# Designing a nanobody against a bacterial cyclophilin-like fold protein

The target is a bacterial protein with a cyclophilin-like fold: MPDTVRLSIDYQTFEIALYDNATTRAMCAALPQTIAMTRWGGEYYGSFSTRIAVDSDRRSDFQPGEVALWPAGNAFCIFFGPTPVSTGETPRMASPGVAIGKIAGDIEALHEMDDDIVATLSK

The starting nanobody, numbered sequentially along its chain, is: DVQLQASGGGSVQAGGSLRLSCVASQNLDDSWSVGWYRQVPGSQRERVALILLGFGAYAGSVEGRFTISRDNAKNSIYLQMNNLKPEDSAVYYCRAMFVYIYWGQGTQVTVSS

A model of the two together, with the target as the first chain:
Amino acid sequence: MPDTVRLSIDYQTFEIALYDNATTRAMCAALPQTIAMTRWGGEYYGSFSTRIAVDSDRRSDFQPGEVALWPAGNAFCIFFGPTPVSTGETPRMASPGVAIGKIAGDIEALHEMDDDIVATLSK
Amino acid sequence: DVQLQASGGGSVQAGGSLRLSCVASQNLDDSWSVGWYRQVPGSQRERVALILLGFGAYAGSVEGRFTISRDNAKNSIYLQMNNLKPEDSAVYYCRAMFVYIYWGQGTQVTVSS
């Protein structure tokens, strides 16, 4: 399993530093993935094309720049601000999910993107 | 597959109201993202409203004027459009998203000044 994966949106590229768990290993085995995503407050989310194994270590609160699996939707989530279910200024997932990793570097471009995007995850 | 049937479009004077309806061929629970998009010829289809888990989000140009809602018992998604403006004239499409994205047929809304 690689230490990082590439996230490409339009002309922007990001590197994701991966955590090591059953979900990240399953996701990496399913790459490349092209994911239609829509904005929901301070996140984008969209379903993987294949079912991704759900690790037992789950949480609801995330930090800006973290990416995660939302099991209910089999969805890849990219967090960059508070979501409609947040109780404060930090991202919150609608129900407990699995942390996949964190985007290395600047995420400000995510705030300026369209409501609908197409993301590509690749090794 | 999910089939979506949109209806409720028509012609209305500026300042008027219309209610769009979209009926799904199967039950969609609240974990489905459902929404309304619109398209003017020659432009990309744009998101007007989205509802997920009971939370609605709106395009800035329609906020305060449009309300999205759903009635899962009737497999229906609604868009209440108030204080309509000529720039709201477009073909409106409903969309349902989970693993796949499903689109309804368009319904024309025409707002005359």
């Amino acid at each position: 399993m690689p230490d990082t994966v590439r996230l490409s949106i339009d002309y922007q590229t990001f590197e994701i530093a991966l955590y090591d768990n059953a979900t990240t290993r399953a996701m990496c085995a399913a790459l490349p993935q092209t994911i239609a995503m829509t904005r929901w407050g301070g996140e984008y989310y969209g379903s993987f094309s294949t079912r991704i194994a759900v690790d037992s270590d789950r949480r609801s609160d995330f930090q800006p720049g973290e990416v995660a699996l939302w099991p209910a939707g089999n969805a890849f989530c990219i967090f960059f601000g508070p979501t409609p279910v947040s109780t404060g200024e930090t991202p919150r997932m609608a129900s407990p999910g699995v942390a996949i990793g964190k985007i290395a570097g600047d995420i400000e471009a995510l705030h300026e993107m369209d409501d609908d995007i197409v993301a590509t995850l690749s090794k | 597959d999910v089939q979506l049937q949109a209806s409720g479009g028509g012609s209305v004077q500026a300042g008027g109201s219309l209610r769009l309806s979209c009926v799904a061929s199967q039950n969609l629970d609240d974990s489905w993202s459902v929404g309304w998009y619109r398209q003017v010829p020659g432009s990309q289809r744009e998101r007007v409203a989205l509802i997920l888990l009971g939370f609605g989000a709106y395009a800035g140009s329609v906020e305060g004027r449009f309300t999205i809602s759903r009635d899962n018992a009737k497999n229906s998604i609604y868009l209440q459009m108030n204080n309509l403006k000529p720039e709201d004239s477009a073909v409106y499409y409903c969309r349902a998203m989970f693993v796949y994205i499903y689109w309804g047929q368009g319904t024309q809304v025409t707002v005359s000044s």

Every structure and binding outcome here is a computer prediction rather than a measurement.

## Around the target's Y45 and T38

The S33D+L53H+F98L+I101P mutant is set against the starting design, and its predicted binding is far inferior. In the starting binder, S33 in CDR1 hydrogen-bonds to the target's Y45, and L53 in CDR2 rests against the target's W70. In CDR3, F98 lies against the target's G73 and makes a backbone hydrogen bond to its S47, while I101 only grazes its A36. The mutant has no reliable bound arrangement, so the loss cannot be traced to any one swap.

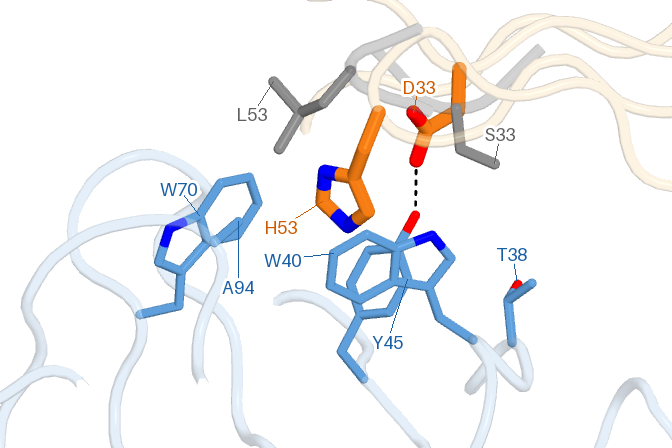
L53H and S33D near the target's W40, Y45 and W70, with old side chains in gray, new ones in orange and target residues in blue. Only one of the repeated predictions is pictured each time, with dashes for its possible hydrogen bonds; the text counts only contacts that most of the models share.

In the S33H+R95Y mutant, the binder's predicted hold on the target is much weaker. Again the model cannot place the binder with confidence. One swap puts a ring where a small hydroxyl meets the target's Y45. The other removes the charge of R95 in CDR3, which forms a salt bridge with the target's D116. Either could be costly.

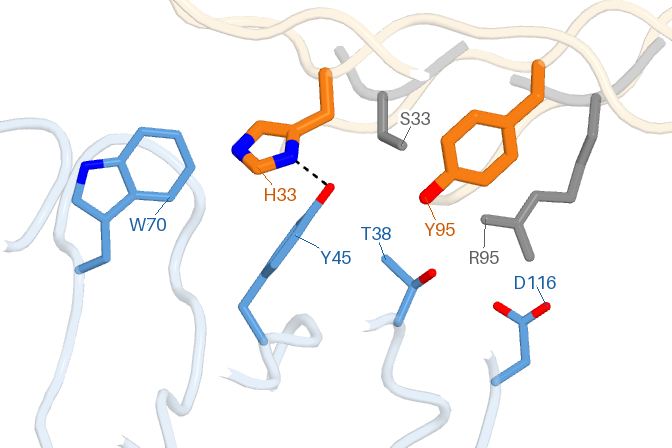
S33H and R95Y with the target's T38, Y45, W70 and D116.

The computed outcome of S33D+M97R is a more stable complex, and this mutant becomes the working design. D33 keeps the hydrogen bond to the target's Y45 and also packs against it. In CDR3, M97 only brushes the target, whereas R97 hydrogen-bonds to the target's T38 and the backbone of its A36. Arginine's long reach and hydrogen-bond donors plausibly suit these exposed oxygens, although the two swaps cannot be credited separately. The binder's R95 also takes over a bond to T38 from its framework residue R47.

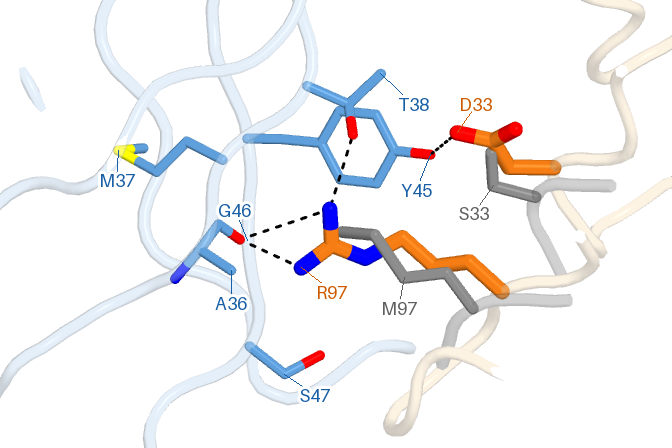
M97R and S33D with the target's A36, T38 and Y45.

## CDR2, CDR3 and the target's aromatic patch

When L52F is introduced into the working design, predicted binding holds steady. The binder's L52, in CDR2, packs against the target's W40 and Y45, and phenylalanine extends that contact to W70. Leucine may already cover enough of this aromatic patch, and it stays for now.

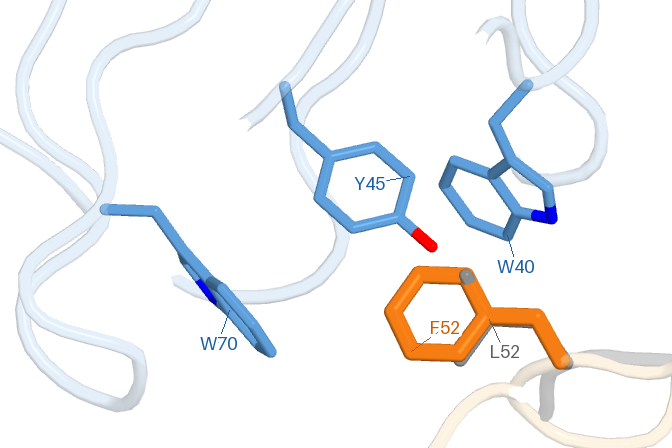
L52F beside the target's W40, Y45 and W70.

When you put V99L+I101L into the binder, predicted affinity falls, and the pair is dropped. Both positions lie in CDR3 at the edge of the interface. L99 skims the target's S47 and G73 just as valine does, and L101 loses isoleucine's faint touch on the target's A36. Such small contact changes do not explain the decline.

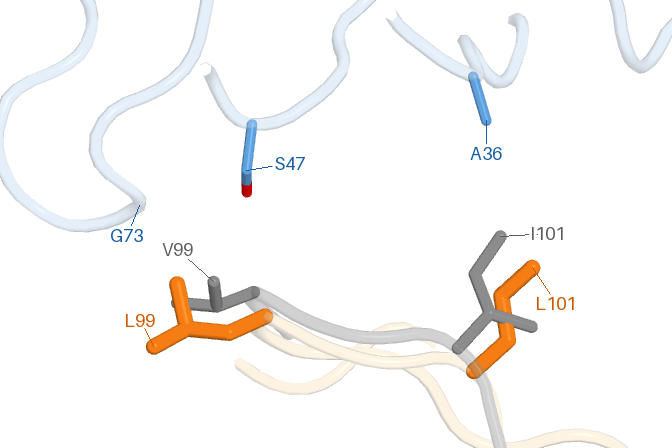
V99L and I101L with the target's A36, S47 and G73.

With F55Y, the binder is predicted to bind just as tightly, and the working design stays as it is. Either ring at this CDR2 position lies against the target's W40 and its loop residues P84 and V85. The added hydroxyl finds no hydrogen-bond partner on the target, which may be why it makes no difference.

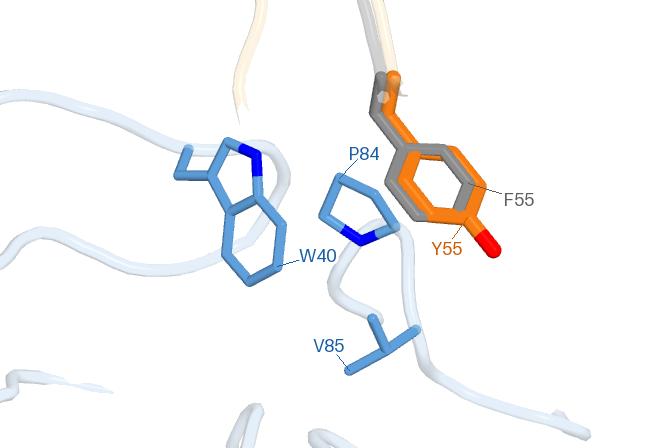
F55Y beside the target's W40, P84 and V85.

Set against the working design, L50K+R97Y shows far inferior predicted binding and is discarded. In CDR2, L50 makes only glancing contact, while K50 hydrogen-bonds to the target's T38 and R39 backbone. Y97 keeps the bond to the target's A36 backbone and gives up T38, adding a bond to the S47 backbone and packing against Y45.

Meanwhile, the binder's framework loses ground: Y37 no longer hydrogen-bonds to or packs against the target's D116, and R47 lets go of the target's R39 backbone. The new contacts seem to come at the expense of more valuable ones.

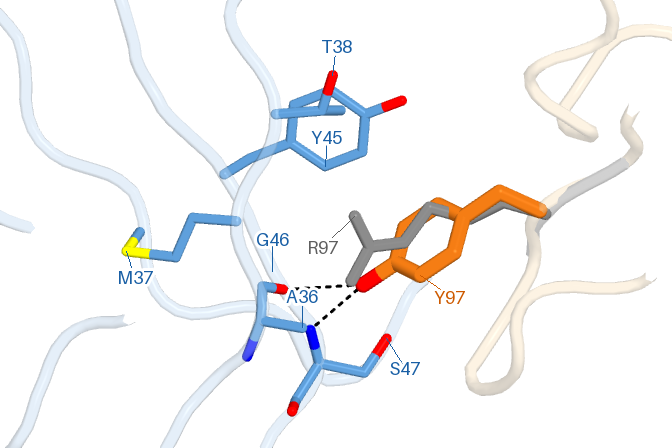
R97Y with the target's A36, T38, Y45 and S47.

In the W32Y+L52F+F55Y+Y100N mutant, the predicted hold on the target is stronger, and all four swaps enter the working design. F52 and Y55 make the same contacts as when each is tried alone, without benefit. Neither position 32 in CDR1 nor position 100 in CDR3 touches the target steadily, before or after.

The binder's R97 now packs against the target's T38 and bonds to its Y45 backbone, while the binder's R47 replaces R95 and R97 as the hydrogen-bond partner of T38. The gain may come from indirect effects of W32Y or Y100N, or from the combination; the contacts do not settle it.

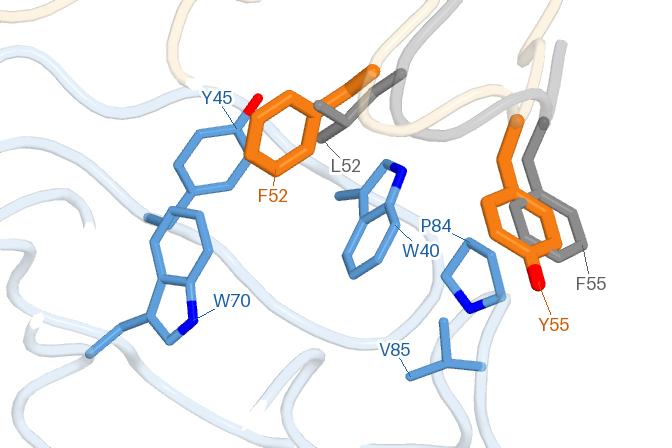
F55Y and L52F with the target's W40, Y45, W70, P84 and V85.

## The center of the interface and its rim

D33H is predicted to destabilize the complex greatly, so aspartate stays. Histidine still hydrogen-bonds to and packs against the target's Y45, and even reaches its W70. However, the binder's F52 loses the target's Y45 and picks up A94, and the binder's L53 loses contact with the target's W40. A ring at position 33 probably crowds its neighbors, and the lost negative charge may also matter. This single swap suggests that histidine contributes to the earlier S33H+R95Y result too.

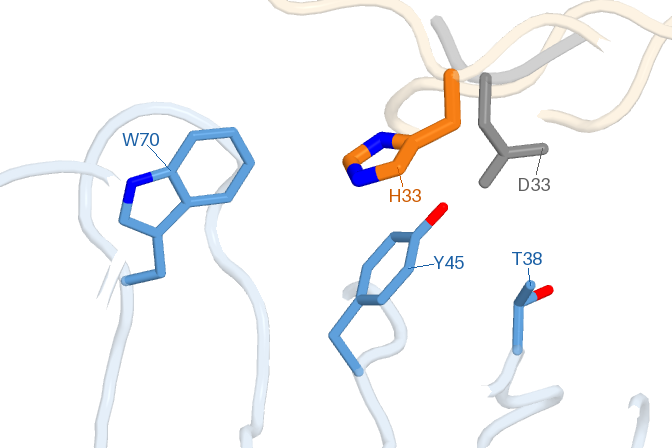
D33H with the target's T38, Y45 and W70.

When R95K+R97D+F98Y+I101S is introduced, predicted binding declines sharply, and the mutant is set aside. No dependable complex emerges from these CDR3 changes. Lysine keeps the charge facing the target's D116 but lacks arginine's broad hydrogen-bonding head. Aspartate at 97 is short and negative where arginine bonds to the target's A36 and Y45 backbone. Both are plausible causes, but neither can be separated from the swaps at 98 and 101, beside the target's G73 and A36.

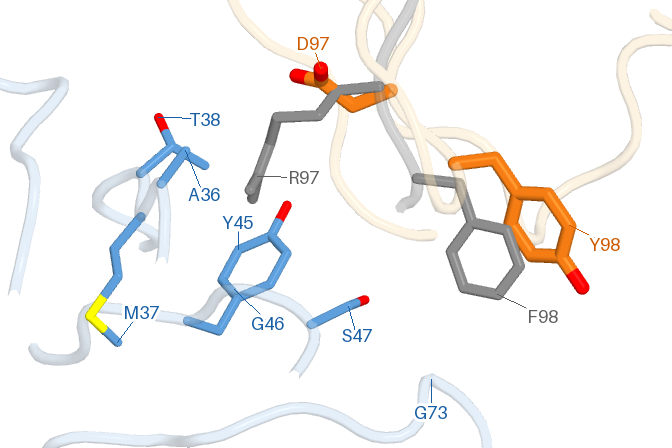
R97D and F98Y, laid onto the working design's pose, near the target's A36, T38, Y45 and G73.

When you put A57T into the binder, predicted affinity rises, and the swap joins the working design. Alanine at this CDR2 position has no lasting contact with the target, whereas threonine lightly touches the target's W40, G41 and P84. The slightly larger side chain may fill space at the rim or steady the loop, though such faint contacts are only a partial explanation.

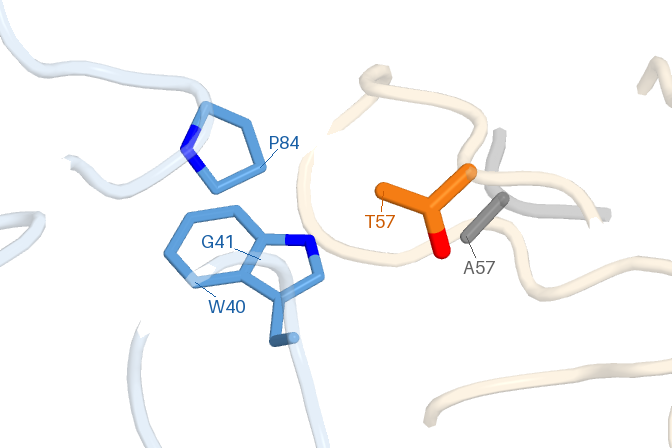
A57T near the target's W40, G41 and P84.

With F52A, the binder is predicted to bind much less tightly, so phenylalanine remains. The ring spans the target's W40, Y45 and W70, but alanine reaches only W40. The binder's D33 also stops packing against Y45, and the hydrogen bonds around the target's T38 rearrange. Removing so much side chain probably leaves a hollow in the hydrophobic center.

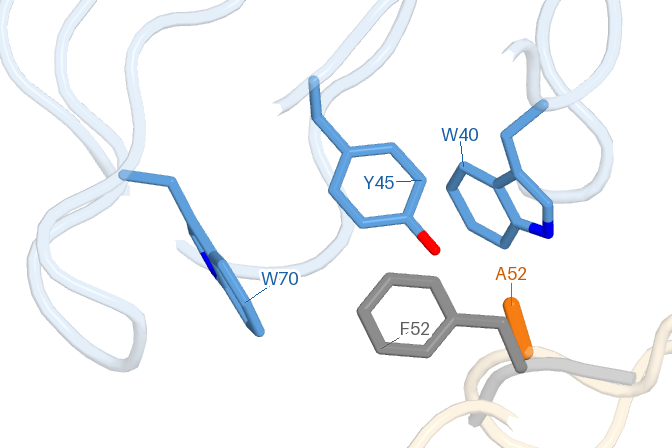
F52A with the target's W40, Y45 and W70.

The D30N mutant is set against the working design, and its predicted binding is indistinguishable. Neither residue at this CDR1 position makes steady contact with the target, so the charge appears to matter little. D30 is kept.

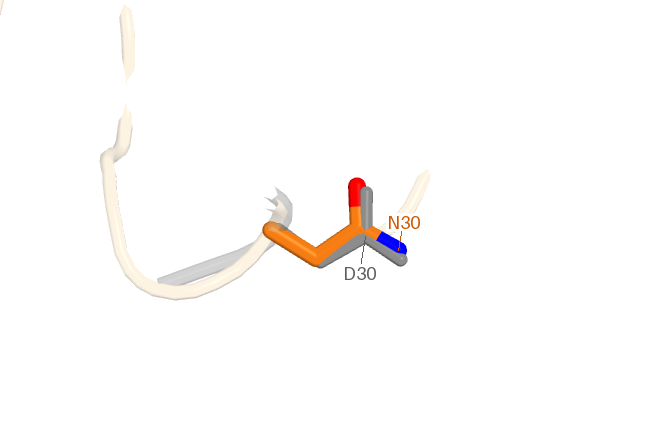
D30N, with no target residue close enough to be drawn.

In the F52M mutant, the predicted hold is essentially unchanged, and the working design keeps F52. Methionine covers the target's W40, Y45 and W70 as phenylalanine does. Together with the leucine and alanine results, this suggests that position 52 needs hydrophobic bulk but not necessarily a ring.

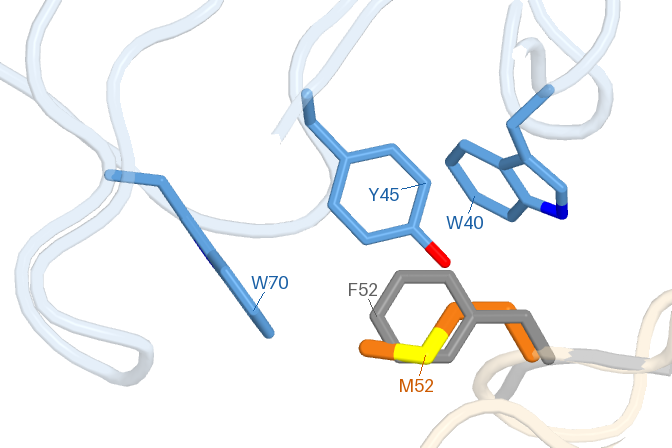
F52M with the target's W40, Y45 and W70.

## The loops facing the target's S47 and W70

The computed outcome of S31V+G54I+F98G+V99A is a more stable complex, and all four swaps are carried forward. Positions 31 in CDR1 and 54 in CDR2 remain without steady target contact. In CDR3, G98 gives up phenylalanine's packing against the target's G73 but makes a backbone hydrogen bond to its S47, which A99 now grazes.

The notable change is at the binder's Y32, which now packs against the target's Y45 and hydrogen-bonds to both the side chain and backbone of S47. Trimming CDR3 may make room for this tyrosine, although no swap is tested alone. The gain comes despite the binder's Y55 losing the target's P84, and its R47 and R97 losing contacts with the target's T38.

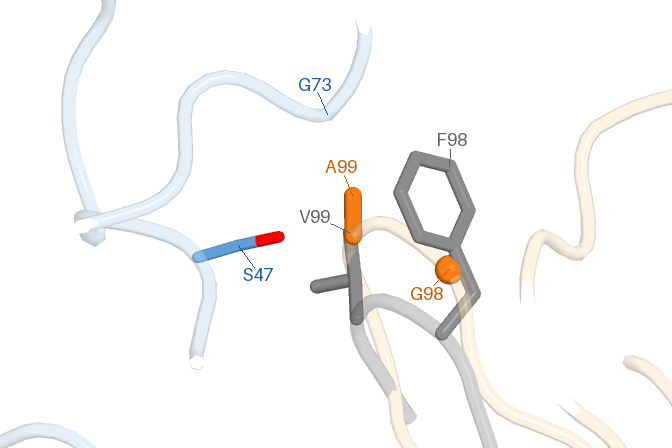
F98G and V99A beside the target's S47 and G73.

When L50S+L53N is introduced, predicted binding declines steeply, and both leucines stay. The binder's L50 by now packs against the target's T38, a contact that serine loses. N53 still meets the target's W70, but offers a polar amide to a largely nonpolar ring. The binder's R47 also loses the target's R39 backbone, and its F52 loses the target's A94. Reduced hydrophobic packing is a likely cause, though the share of each swap is unknown.

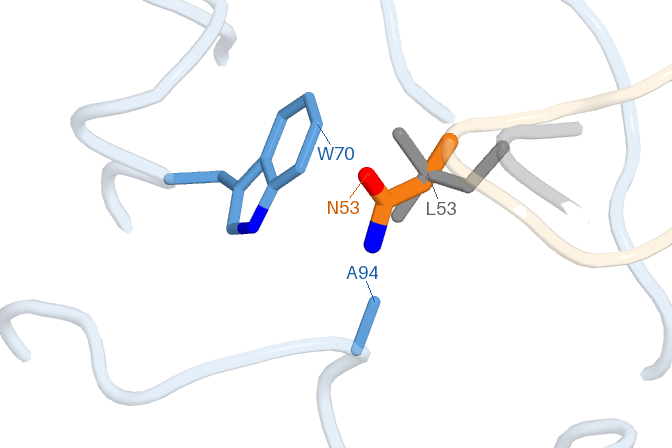
L53N with the target's W70 and A94.

When you put Y32F+D33F+L50R+Y55R into the binder, predicted affinity falls a long way, and the mutant is rejected. The model finds no convincing way to dock it, so any explanation is tentative. F32 lacks the hydroxyl available for bonding to the target's S47, and F33 puts a ring where histidine fares poorly. The arginines bring charge to positions that pack against the target's T38, W40 and V85.

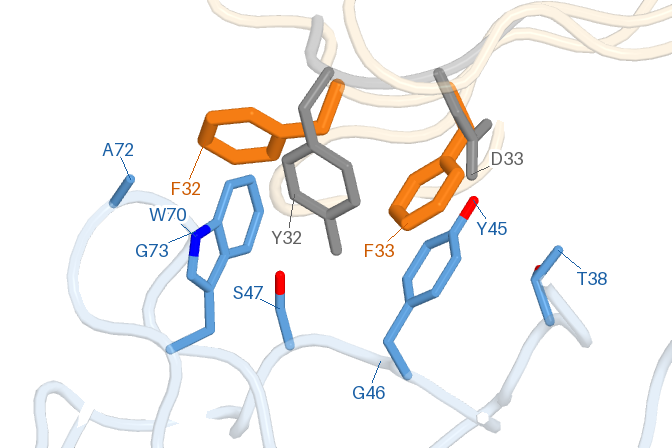
Y32F and D33F, laid onto the working design's pose, near the target's Y45, S47, W70 and G73.

## What the target asks of a binder

The best design carries S31V+W32Y+S33D+L52F+G54I+F55Y+A57T+M97R+F98G+V99A+Y100N. It is predicted to bind far better than the starting nanobody, with a confidently modelled interface.

Its sequence is: DVQLQASGGGSVQAGGSLRLSCVASQNLDDVYDVGWYRQVPGSQRERVALIFLIYGTYAGSVEGRFTISRDNAKNSIYLQMNNLKPEDSAVYYCRARGANIYWGQGTQVTVSS

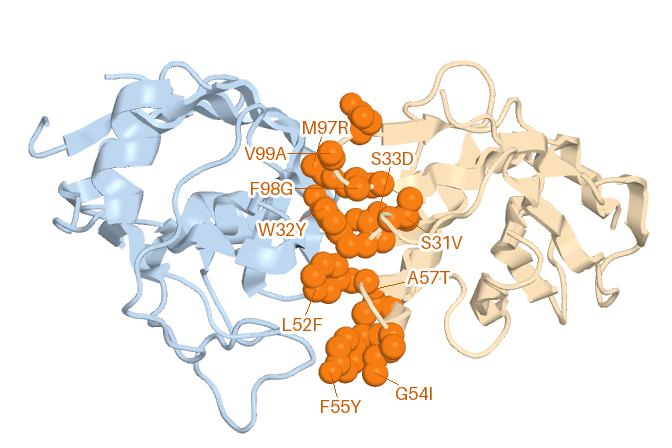
The final complex, with the target in pale blue, the binder in pale orange and side chains that differ from the start as orange spheres.

The predictions favor hydrophobic cover for the target's W40, Y45 and W70. Binder position 52 needs a sizeable nonpolar residue, such as phenylalanine, methionine or leucine. It is flanked by leucines at 50 and 53 and by phenylalanine or tyrosine at 55, with threonine preferred to alanine at 57. Beside this patch, the favored arrangement has a compact hydrogen-bonding residue such as aspartate at 33, and tyrosine at 32 reaching the target's S47, accompanied by small residues at 98 and 99.

The polar side of the site is served by the binder's R47 and R95, which pair with the target's D115 and D116. The binder's Y37 also bonds to D116, and its R97 to the target's T38 and A36 backbone. The predictions argue against a ring at 33 or alanine at 52. Less directly, since these changes come only in groups, they also disfavor polar or charged residues at 50 and 53 and replacing the arginines at 95 and 97. Added contacts are a poor guide when they displace the ones already holding the interface together.